Student: What is the target here, and what are we starting from? I have two sequences, each numbered straight along its chain, antibody loops included.
The target, serine acetyltransferase from Segatella copri (possibly one domain of it): MGGGKLMYAYHFLKHRRMCLKYGMYIGLNAVGKGFFIVHPGFIRIDSWVHIGENCTVLPMVLFGRAHPIDGTEIFVGDNCYVGTGATILGPIRIGNNVTIAAGAVVTKDVPDNVIVAGVPAKIVKYKI
The starting binder, a nanobody: QVQLVESGGGLVQAGGSLRLSCAASGSIDRIYEMGWYRQAPGKQREVVATSLSNGRTYYADSVKGRFTISRDNDKNTVDLQMNNLKPEDTADYYCRASAARGGGLLDAYWGQGTQVTVSS

A model of the two together, with the target as the first chain:
Amino acid sequence: MGGGKLMYAYHFLKHRRMCLKYGMYIGLNAVGKGFFIVHPGFIRIDSWVHIGENCTVLPMVLFGRAHPIDGTEIFVGDNCYVGTGATILGPIRIGNNVTIAAGAVVTKDVPDNVIVAGVPAKIVKYKI
Amino acid sequence: QVQLVESGGGLVQAGGSLRLSCAASGSIDRIYEMGWYRQAPGKQREVVATSLSNGRTYYADSVKGRFTISRDNDKNTVDLQMNNLKPEDTADYYCRASAARGGGLLDAYWGQGTQVTVSS
Repeated sequence: MGGGKLMYAYHFLKHRRMCLKYGMYIGLNAVGKGFFIVHPGFIRIDSWVHIGENCTVLPMVLFGRAHPIDGTEIFVGDNCYVGTGATILGPIRIGNNVTIAAGAVVTKDVPDNVIVAGVPAKIVKYKI
Repeated sequence: QVQLVESGGGLVQAGGSLRLSCAASGSIDRIYEMGWYRQAPGKQREVVATSLSNGRTYYADSVKGRFTISRDNDKNTVDLQMNNLKPEDTADYYCRASAARGGGLLDAYWGQGTQVTVSS
């Protein structure tokens, strides 16, 4: 998004203050437009996590990696819903219109238009 | 099963250009995404550019405006045009693809890498 340096700095500082207030960490450019947090709480979305537009992430979701030397980037597409307590271990690509059920552990790339659940996560339903 | 073969790496002076190419072959039902990653000595592997599902592309901030990713779905290839190269672009470059196998979750495939060295 374009804009002057002053506008960018203002949004950065406001973003930082909100994260500290709610005990959260969200990298400045990690999320797309329409990102929605249902309940403020423990959410850590580092700058190497890329979440698309119109996504919802519930509390206690972990975006992580199995080992420090593994690739770091996690991509989540548009219109995704990530349930409470889900764990997403990168490097991984999650498609569009994906629902990740509460508590799921996702360690493989996920195609578009599915619901995944379980440990390890598997497709439980295809969305239209 | 699925093999990714990179080409186009080499030595180039700062300000120069290179074009990397990656071709996927083997038993492929469907390739969902293809992209380029790189790893410099002493650093973690990072995404450079990728062709996401739904036709969107992603570029790391450090390469925006200088690198262009293009994909040919008929040939299952992805190319990375790298212009105005800088010494900090020096790294091993890896192709990654996400492909369907039998209707389950997608498998990730990596190429063996191609070295790009940008001298000052």

Tutor: Serine acetyltransferase carries out the first step in making cysteine from serine. The site combines strand residues, including H50, E73, F75, R93 and I123, with loop residues such as D78 and the stretch from K108 to D112. So it offers greasy patches beside charges of both signs. In the starting model, all three CDR loops of the binder touch it, with help from framework residues Y37, Q44 and V47. The structures and the binding effects we discuss are plausible, but they are computed predictions, not measurements.

Student: Take the mutant with S53I in CDR2 plus G103Y and G104R in CDR3. Is it expected to increase the affinity of the binder for the target?

Tutor: No; a large decrease is predicted, so the starting design remains the parent. In the parent, binder S53 hydrogen-bonds to target D112, while G103 and G104 only graze target I123. The mutant yields no binding arrangement the model trusts, so its new contacts can't be read. One likely factor is that isoleucine has no hydroxyl to offer D112, but the three replacements were made together.

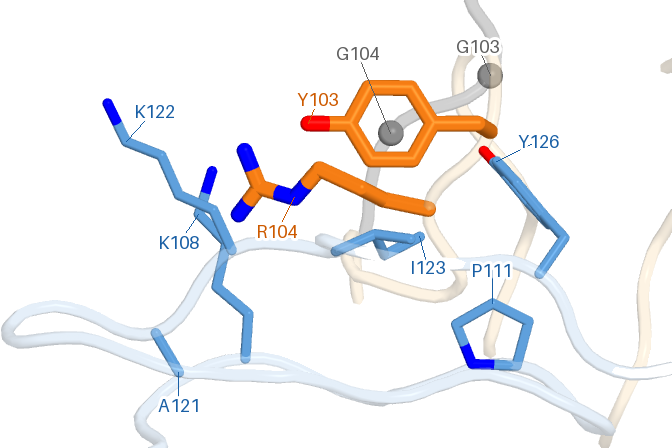
Close-up of S53I's companions G103Y and G104R, laid onto the earlier design's pose, near target K108, P111, A121, K122, I123 and Y126, with old side chains gray, new ones orange and target residues blue. Each close-up shows one of several predicted models, with close polar atoms joined by dashes; a bond that most other predictions lack is treated as absent in the text.

Student: Next, Y32F and E33F, neighbors in CDR1. Do they undermine what the parent already does well against the target?

Tutor: No, they build on it, with a large predicted gain, and this mutant becomes the parent. Binder Y32 packs against target P111, and F32 still does. Binder E33 forms a salt bridge with target R93; F33 gives that up and packs on R93 and G95 instead. Perhaps an aromatic ring suits the arginine's side chain better than a charge pair does here. The pair was tested together, so neither replacement can claim the gain alone.

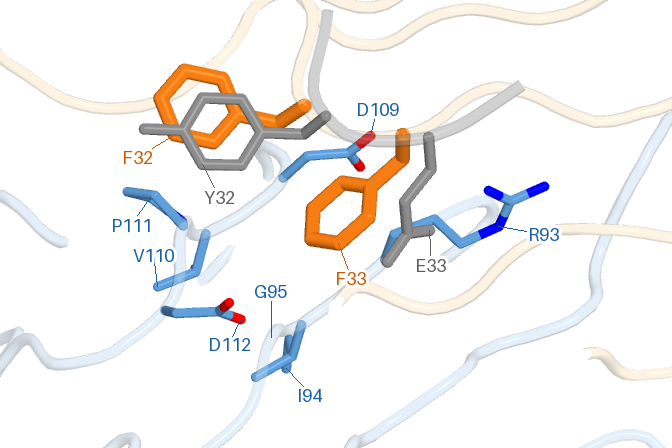
Close-up of Y32F and E33F beside target R93, I94, G95, D109, V110, P111 and D112.

Student: Now L105G and L106V, both in CDR3. Does this make the binder a better binder?

Tutor: No, a much worse one by prediction; the parent stays. Binder L105 packs on target K108, V110 and I123. L106 packs on D109 and P111 and shares a backbone-to-backbone hydrogen bond with D109. The mutant's pose is too uncertain to show which contacts survive. Still, glycine has no side chain with which to replace L105's greasy contact, and that probably hurts.

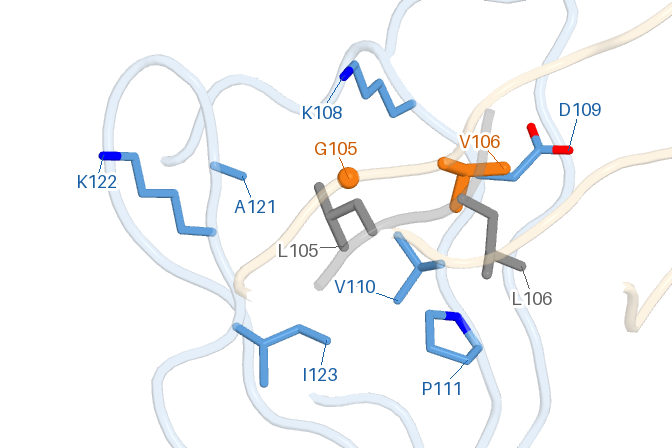
Close-up of L105G and L106V, laid onto the earlier design's pose, near target K108, D109, V110, P111, A121, K122 and I123.

Student: Where does the mutant with G104E and L106A, again in CDR3, land relative to the parent?

Tutor: Below it, by a clear predicted margin, so the parent is kept. Here the pose is readable. A106 keeps the backbone bond to target D109 and some packing there, but loses P111, as might be expected of a smaller side chain. E104 grazes only I123, where G104 also brushed P111 and Y126. Elsewhere, binder F32 gains packing on D109 and V110, and A100 on P111, while T50 loses F75. The gains evidently don't compensate.

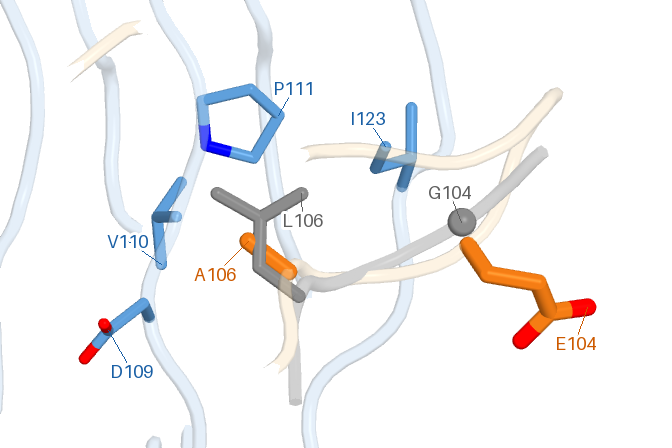
Close-up of G104E and L106A near target D109, V110, P111 and I123.

Student: Quick sanity check on F33L in CDR1 with R96S in CDR3: gain, loss, or wash?

Tutor: Loss, and a large one in the predictions; the parent stands. Binder F33 packs on target R93 and G95. Binder R96 forms a salt bridge with D109, although it also sits near the like-charged R93. No dependable pose emerges for the mutant. Serine can't replace the charge that pairs with D109, which may be part of the reason; leucine's share can't be separated out.

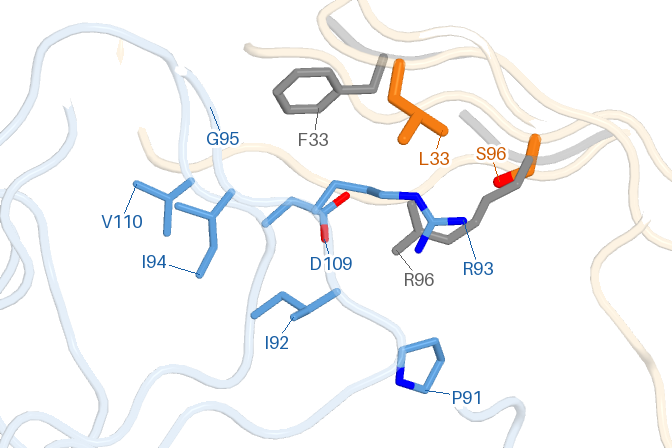
Close-up of F33L and R96S near target P91, I92, R93, I94, G95, D109 and V110.

Student: What about F33E in CDR1 with D107S in CDR3? Is an increase in affinity expected?

Tutor: No; a steep decrease is predicted, and the parent is unchanged. F33E restores the glutamate of the starting design, which paired with target R93 there. D107S removes the acid that forms a salt bridge with target K108. The model can't place this mutant reliably, so whether E33 finds R93 again is unknown. Losing the charge pair at K108 is a reasonable suspect, not a proven one.

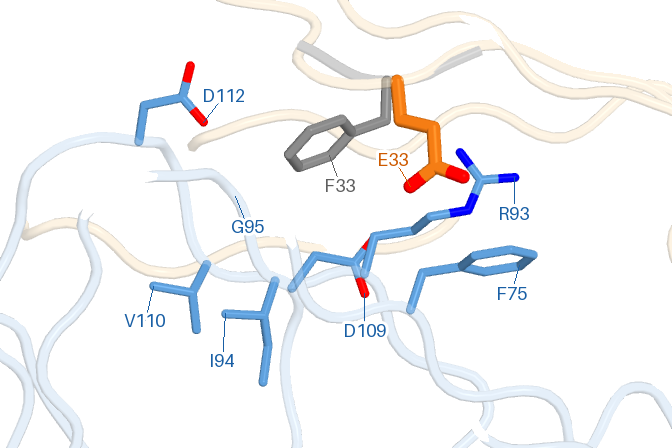
Close-up of F33E, laid onto the earlier design's pose, near target F75, R93, I94, G95, D109, V110 and D112.

Student: Three CDR3 replacements now: S98R, L106R and D107W. Do they undermine what the parent does well?

Tutor: Yes, severely, according to the predictions, so the parent carries on. Binder S98 hydrogen-bonds to target D109 and packs on it, L106 covers D109 and P111, and D107 pairs with K108. With the mutant's placement unsettled, the fate of these contacts is unclear. Swapping D107 for an uncharged tryptophan does remove K108's partner, while two added arginines bring more positive charge close by. That may explain some of the loss.

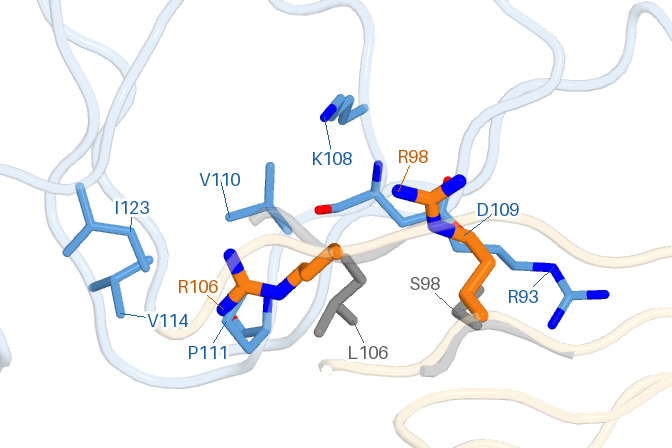
Close-up of S98R and L106R, laid onto the earlier design's pose, near target R93, K108, D109, V110, P111, V114 and I123.

Student: Does M34E in CDR1 with S98K in CDR3 make this a better binder?

Tutor: No, a far worse one is predicted; we keep the parent. Binder M34 has no steady contact with the target, whereas S98 bonds to and packs on target D109. A lysine could in principle attract D109, so charge alone doesn't account for the result. Without a reliable pose, the contacts leave the drop unexplained.

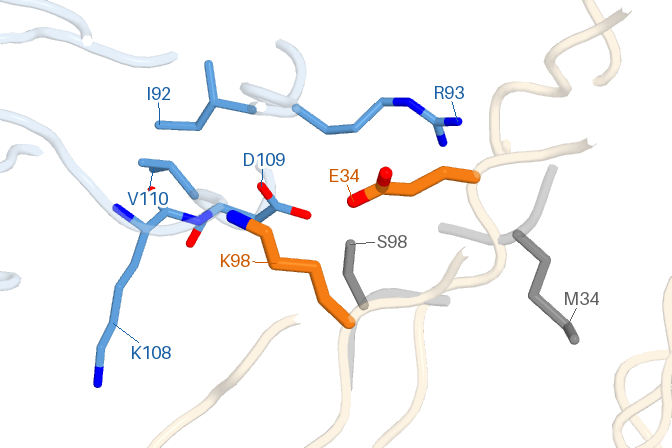
Close-up of M34E and S98K, laid onto the earlier design's pose, near target I92, R93, K108, D109 and V110.

Student: And R96F with G104T, both in CDR3: where does that mutant land?

Tutor: Far below the parent, by prediction, so nothing is carried forward. Binder R96 holds a salt bridge with target D109, and G104 only brushes P111, I123 and Y126. The mutant gives no pose worth interpreting. Phenylalanine is uncharged, so it can't keep the pairing with D109, and that is a plausible cause. The contribution of G104T remains open.

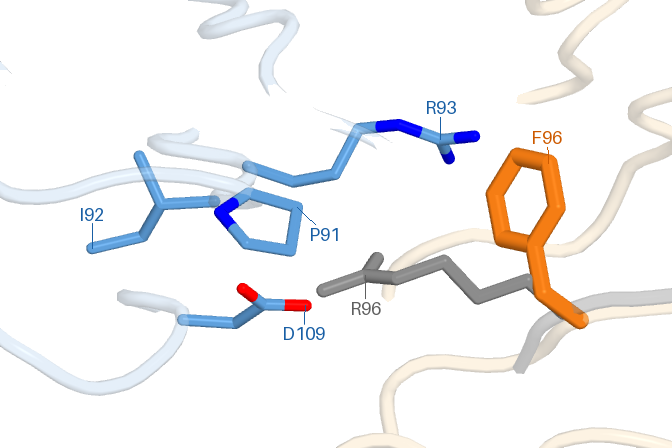
Close-up of R96F, laid onto the earlier design's pose, near target P91, I92, R93 and D109.

Student: Sanity check on T50S and Y58Q in CDR2: gain, loss, or wash?

Tutor: Loss, again a large predicted one, and the parent remains. Binder T50 packs on target F75 and R93 and hydrogen-bonds to R93. Y58 packs on H50 and F75. The mutant's binding arrangement can't be trusted, but glutamine replaces an aromatic ring with a polar chain beside F75, probably a poorer match. Serine keeps a hydroxyl, so T50S is harder to judge.

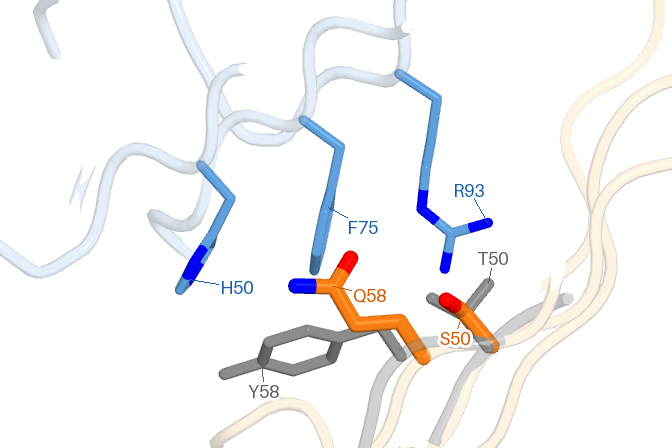
Close-up of T50S and Y58Q, laid onto the earlier design's pose, near target H50, F75 and R93.

Student: Try Y58L in CDR2 with G104Y in CDR3. Is that expected to increase affinity?

Tutor: No; a clear decrease is expected, though not a drastic one, and the parent holds. L58 still packs on target F75 but no longer on H50. Y104 grazes only I123, losing the light touches G104 had on P111 and Y126. Leucine is greasy but not aromatic, so it may simply cover less of this patch than tyrosine.

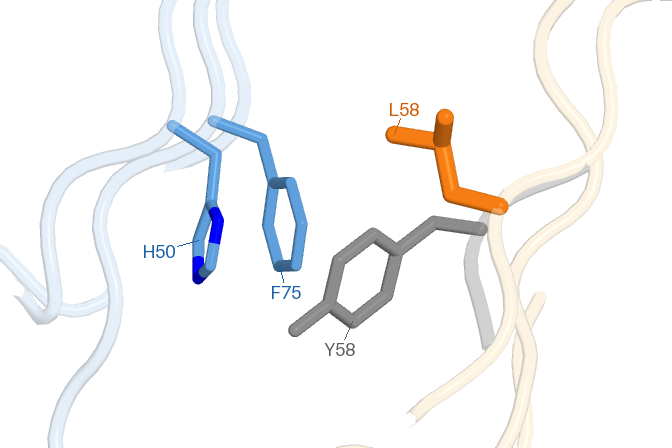
Close-up of Y58L near target H50 and F75.

Student: Now F33E in CDR1, S53P in CDR2 and S98L in CDR3. Do they undermine the parent's strengths?

Tutor: Yes, heavily, in the predictions; the parent is retained. Binder F33 packs on target R93 and G95, S53 hydrogen-bonds to D112, and S98 bonds to D109. Proline and leucine both lack the hydroxyl that serine offers these two acids, a likely handicap. No credible pose is available to confirm it, and F33E is tangled up in the same result.

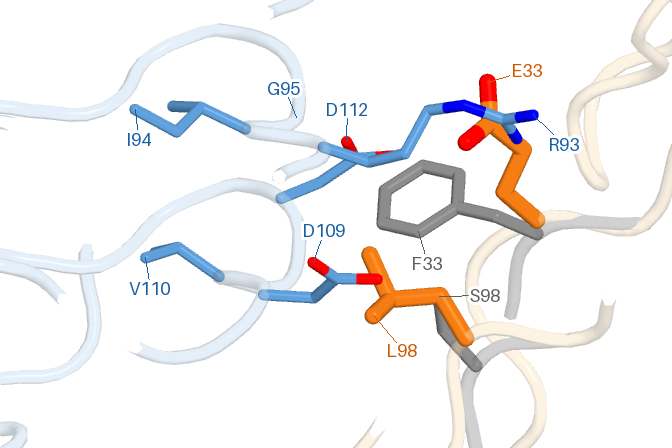
Close-up of F33E and S98L, laid onto the earlier design's pose, near target R93, I94, G95, D109, V110 and D112.

Student: Does G103R with L106T, both in CDR3, give a better binder?

Tutor: No, a much worse one, the predictions say, so the parent stays put. In the parent, binder G103 has no steady target contact, while L106 packs on target D109 and P111 and makes its backbone bond to D109. Threonine is smaller and more polar than leucine, perhaps a weaker partner for P111. The model reaches no firm placement, so the effect of R103 can't be seen.

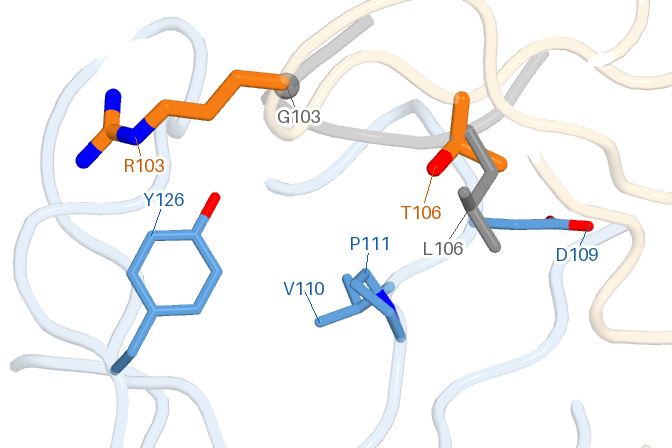
Close-up of G103R and L106T, laid onto the earlier design's pose, near target D109, V110, P111 and Y126.

Student: Where does G103P with L106F, at the same two positions, land?

Tutor: Well below the parent, by prediction, and it isn't adopted. This time the contacts are visible. F106 keeps everything L106 had: the backbone bond to target D109 and packing on D109 and P111. P103 merely grazes Y126. Binder F32 and L52 gain packing on R93, and R96 moves away from that like charge, but S53 loses its bond to D112. That lost bond may matter, yet the contacts don't explain so large a drop.

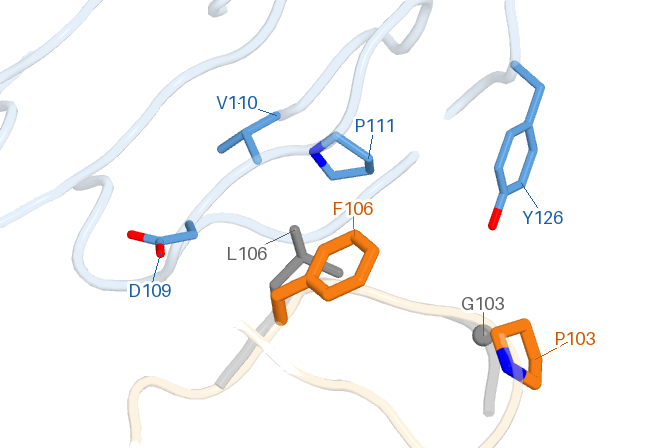
Close-up of G103P and L106F near target D109, V110, P111 and Y126.

Student: Consider T57A in CDR2 with G103N and G104E in CDR3: gain, loss, or wash?

Tutor: Gain, and a large one by prediction; this mutant becomes the parent. N103 packs on target I123 and forms a backbone-to-backbone hydrogen bond with it, and the backbone of binder G102 now bonds to Y126. F32 adds packing on D109 and V110. In exchange, L106 loses its contacts with D109 and P111. The new hold on the I123 strand probably outweighs that loss. A57 and E104 make no steady target contact, so their part in the gain is unclear.

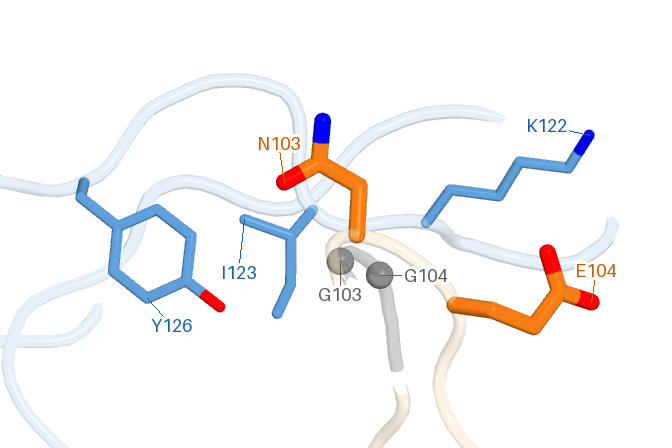
Close-up of G103N and G104E, with the old binder laid onto the new pose, near target K122, I123 and Y126.

Student: So which design ends up best?

Tutor: That last parent, which carries Y32F, E33F, T57A, G103N and G104E. It is predicted to be far better than the starting design, and its modelled interface is confident.
The best design: QVQLVESGGGLVQAGGSLRLSCAASGSIDRIFFMGWYRQAPGKQREVVATSLSNGRAYYADSVKGRFTISRDNDKNTVDLQMNNLKPEDTADYYCRASAARGNELLDAYWGQGTQVTVSS

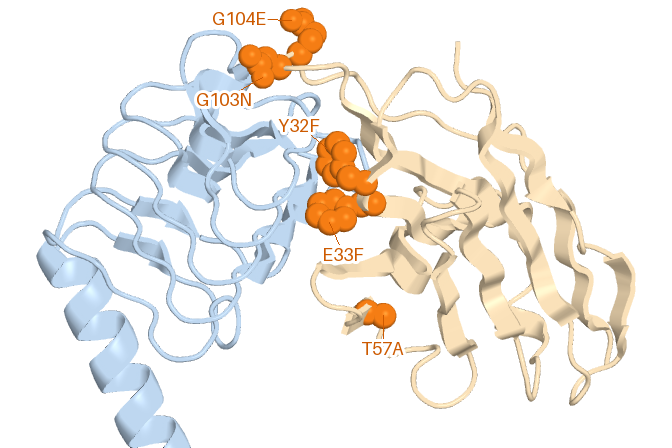
The whole final complex, with the target pale blue, the binder pale orange and the side chains that differ from the start shown as orange spheres.

Student: What does this target want from a binder, then?

Tutor: In CDR1, the predictions favor aromatic rings at 32 and 33, against target P111 and R93. Every mutant that moved away from F33 fell, though always with other replacements alongside.

In CDR2, they favor keeping a small hydroxyl side chain at 50 for R93 and at 53 for D112, and an aromatic at 58 for H50 and F75. R56, never varied, pairs with D78.

In CDR3, the charges look worth matching: a positive residue at 96 for D109, and an acid at 107 for K108. Serine at 98 suits D109, and arginine, lysine and leucine there all appeared in losing mutants. A greasy L105 covers K108, V110 and I123.

Position 103 favors asparagine, which holds I123; tyrosine, arginine and proline all sat in losing mutants. Position 104 is less clear, since glutamate appears in both a losing and a winning mutant. L106 is subtler too: every replacement there came with a loss, yet the best design keeps the leucine without its earlier contacts.

What to avoid, then, is stripping out those charge pairs, hydroxyls or greasy contacts. Because the replacements were always tested in groups, treat each of these as a lead to test singly, not a rule.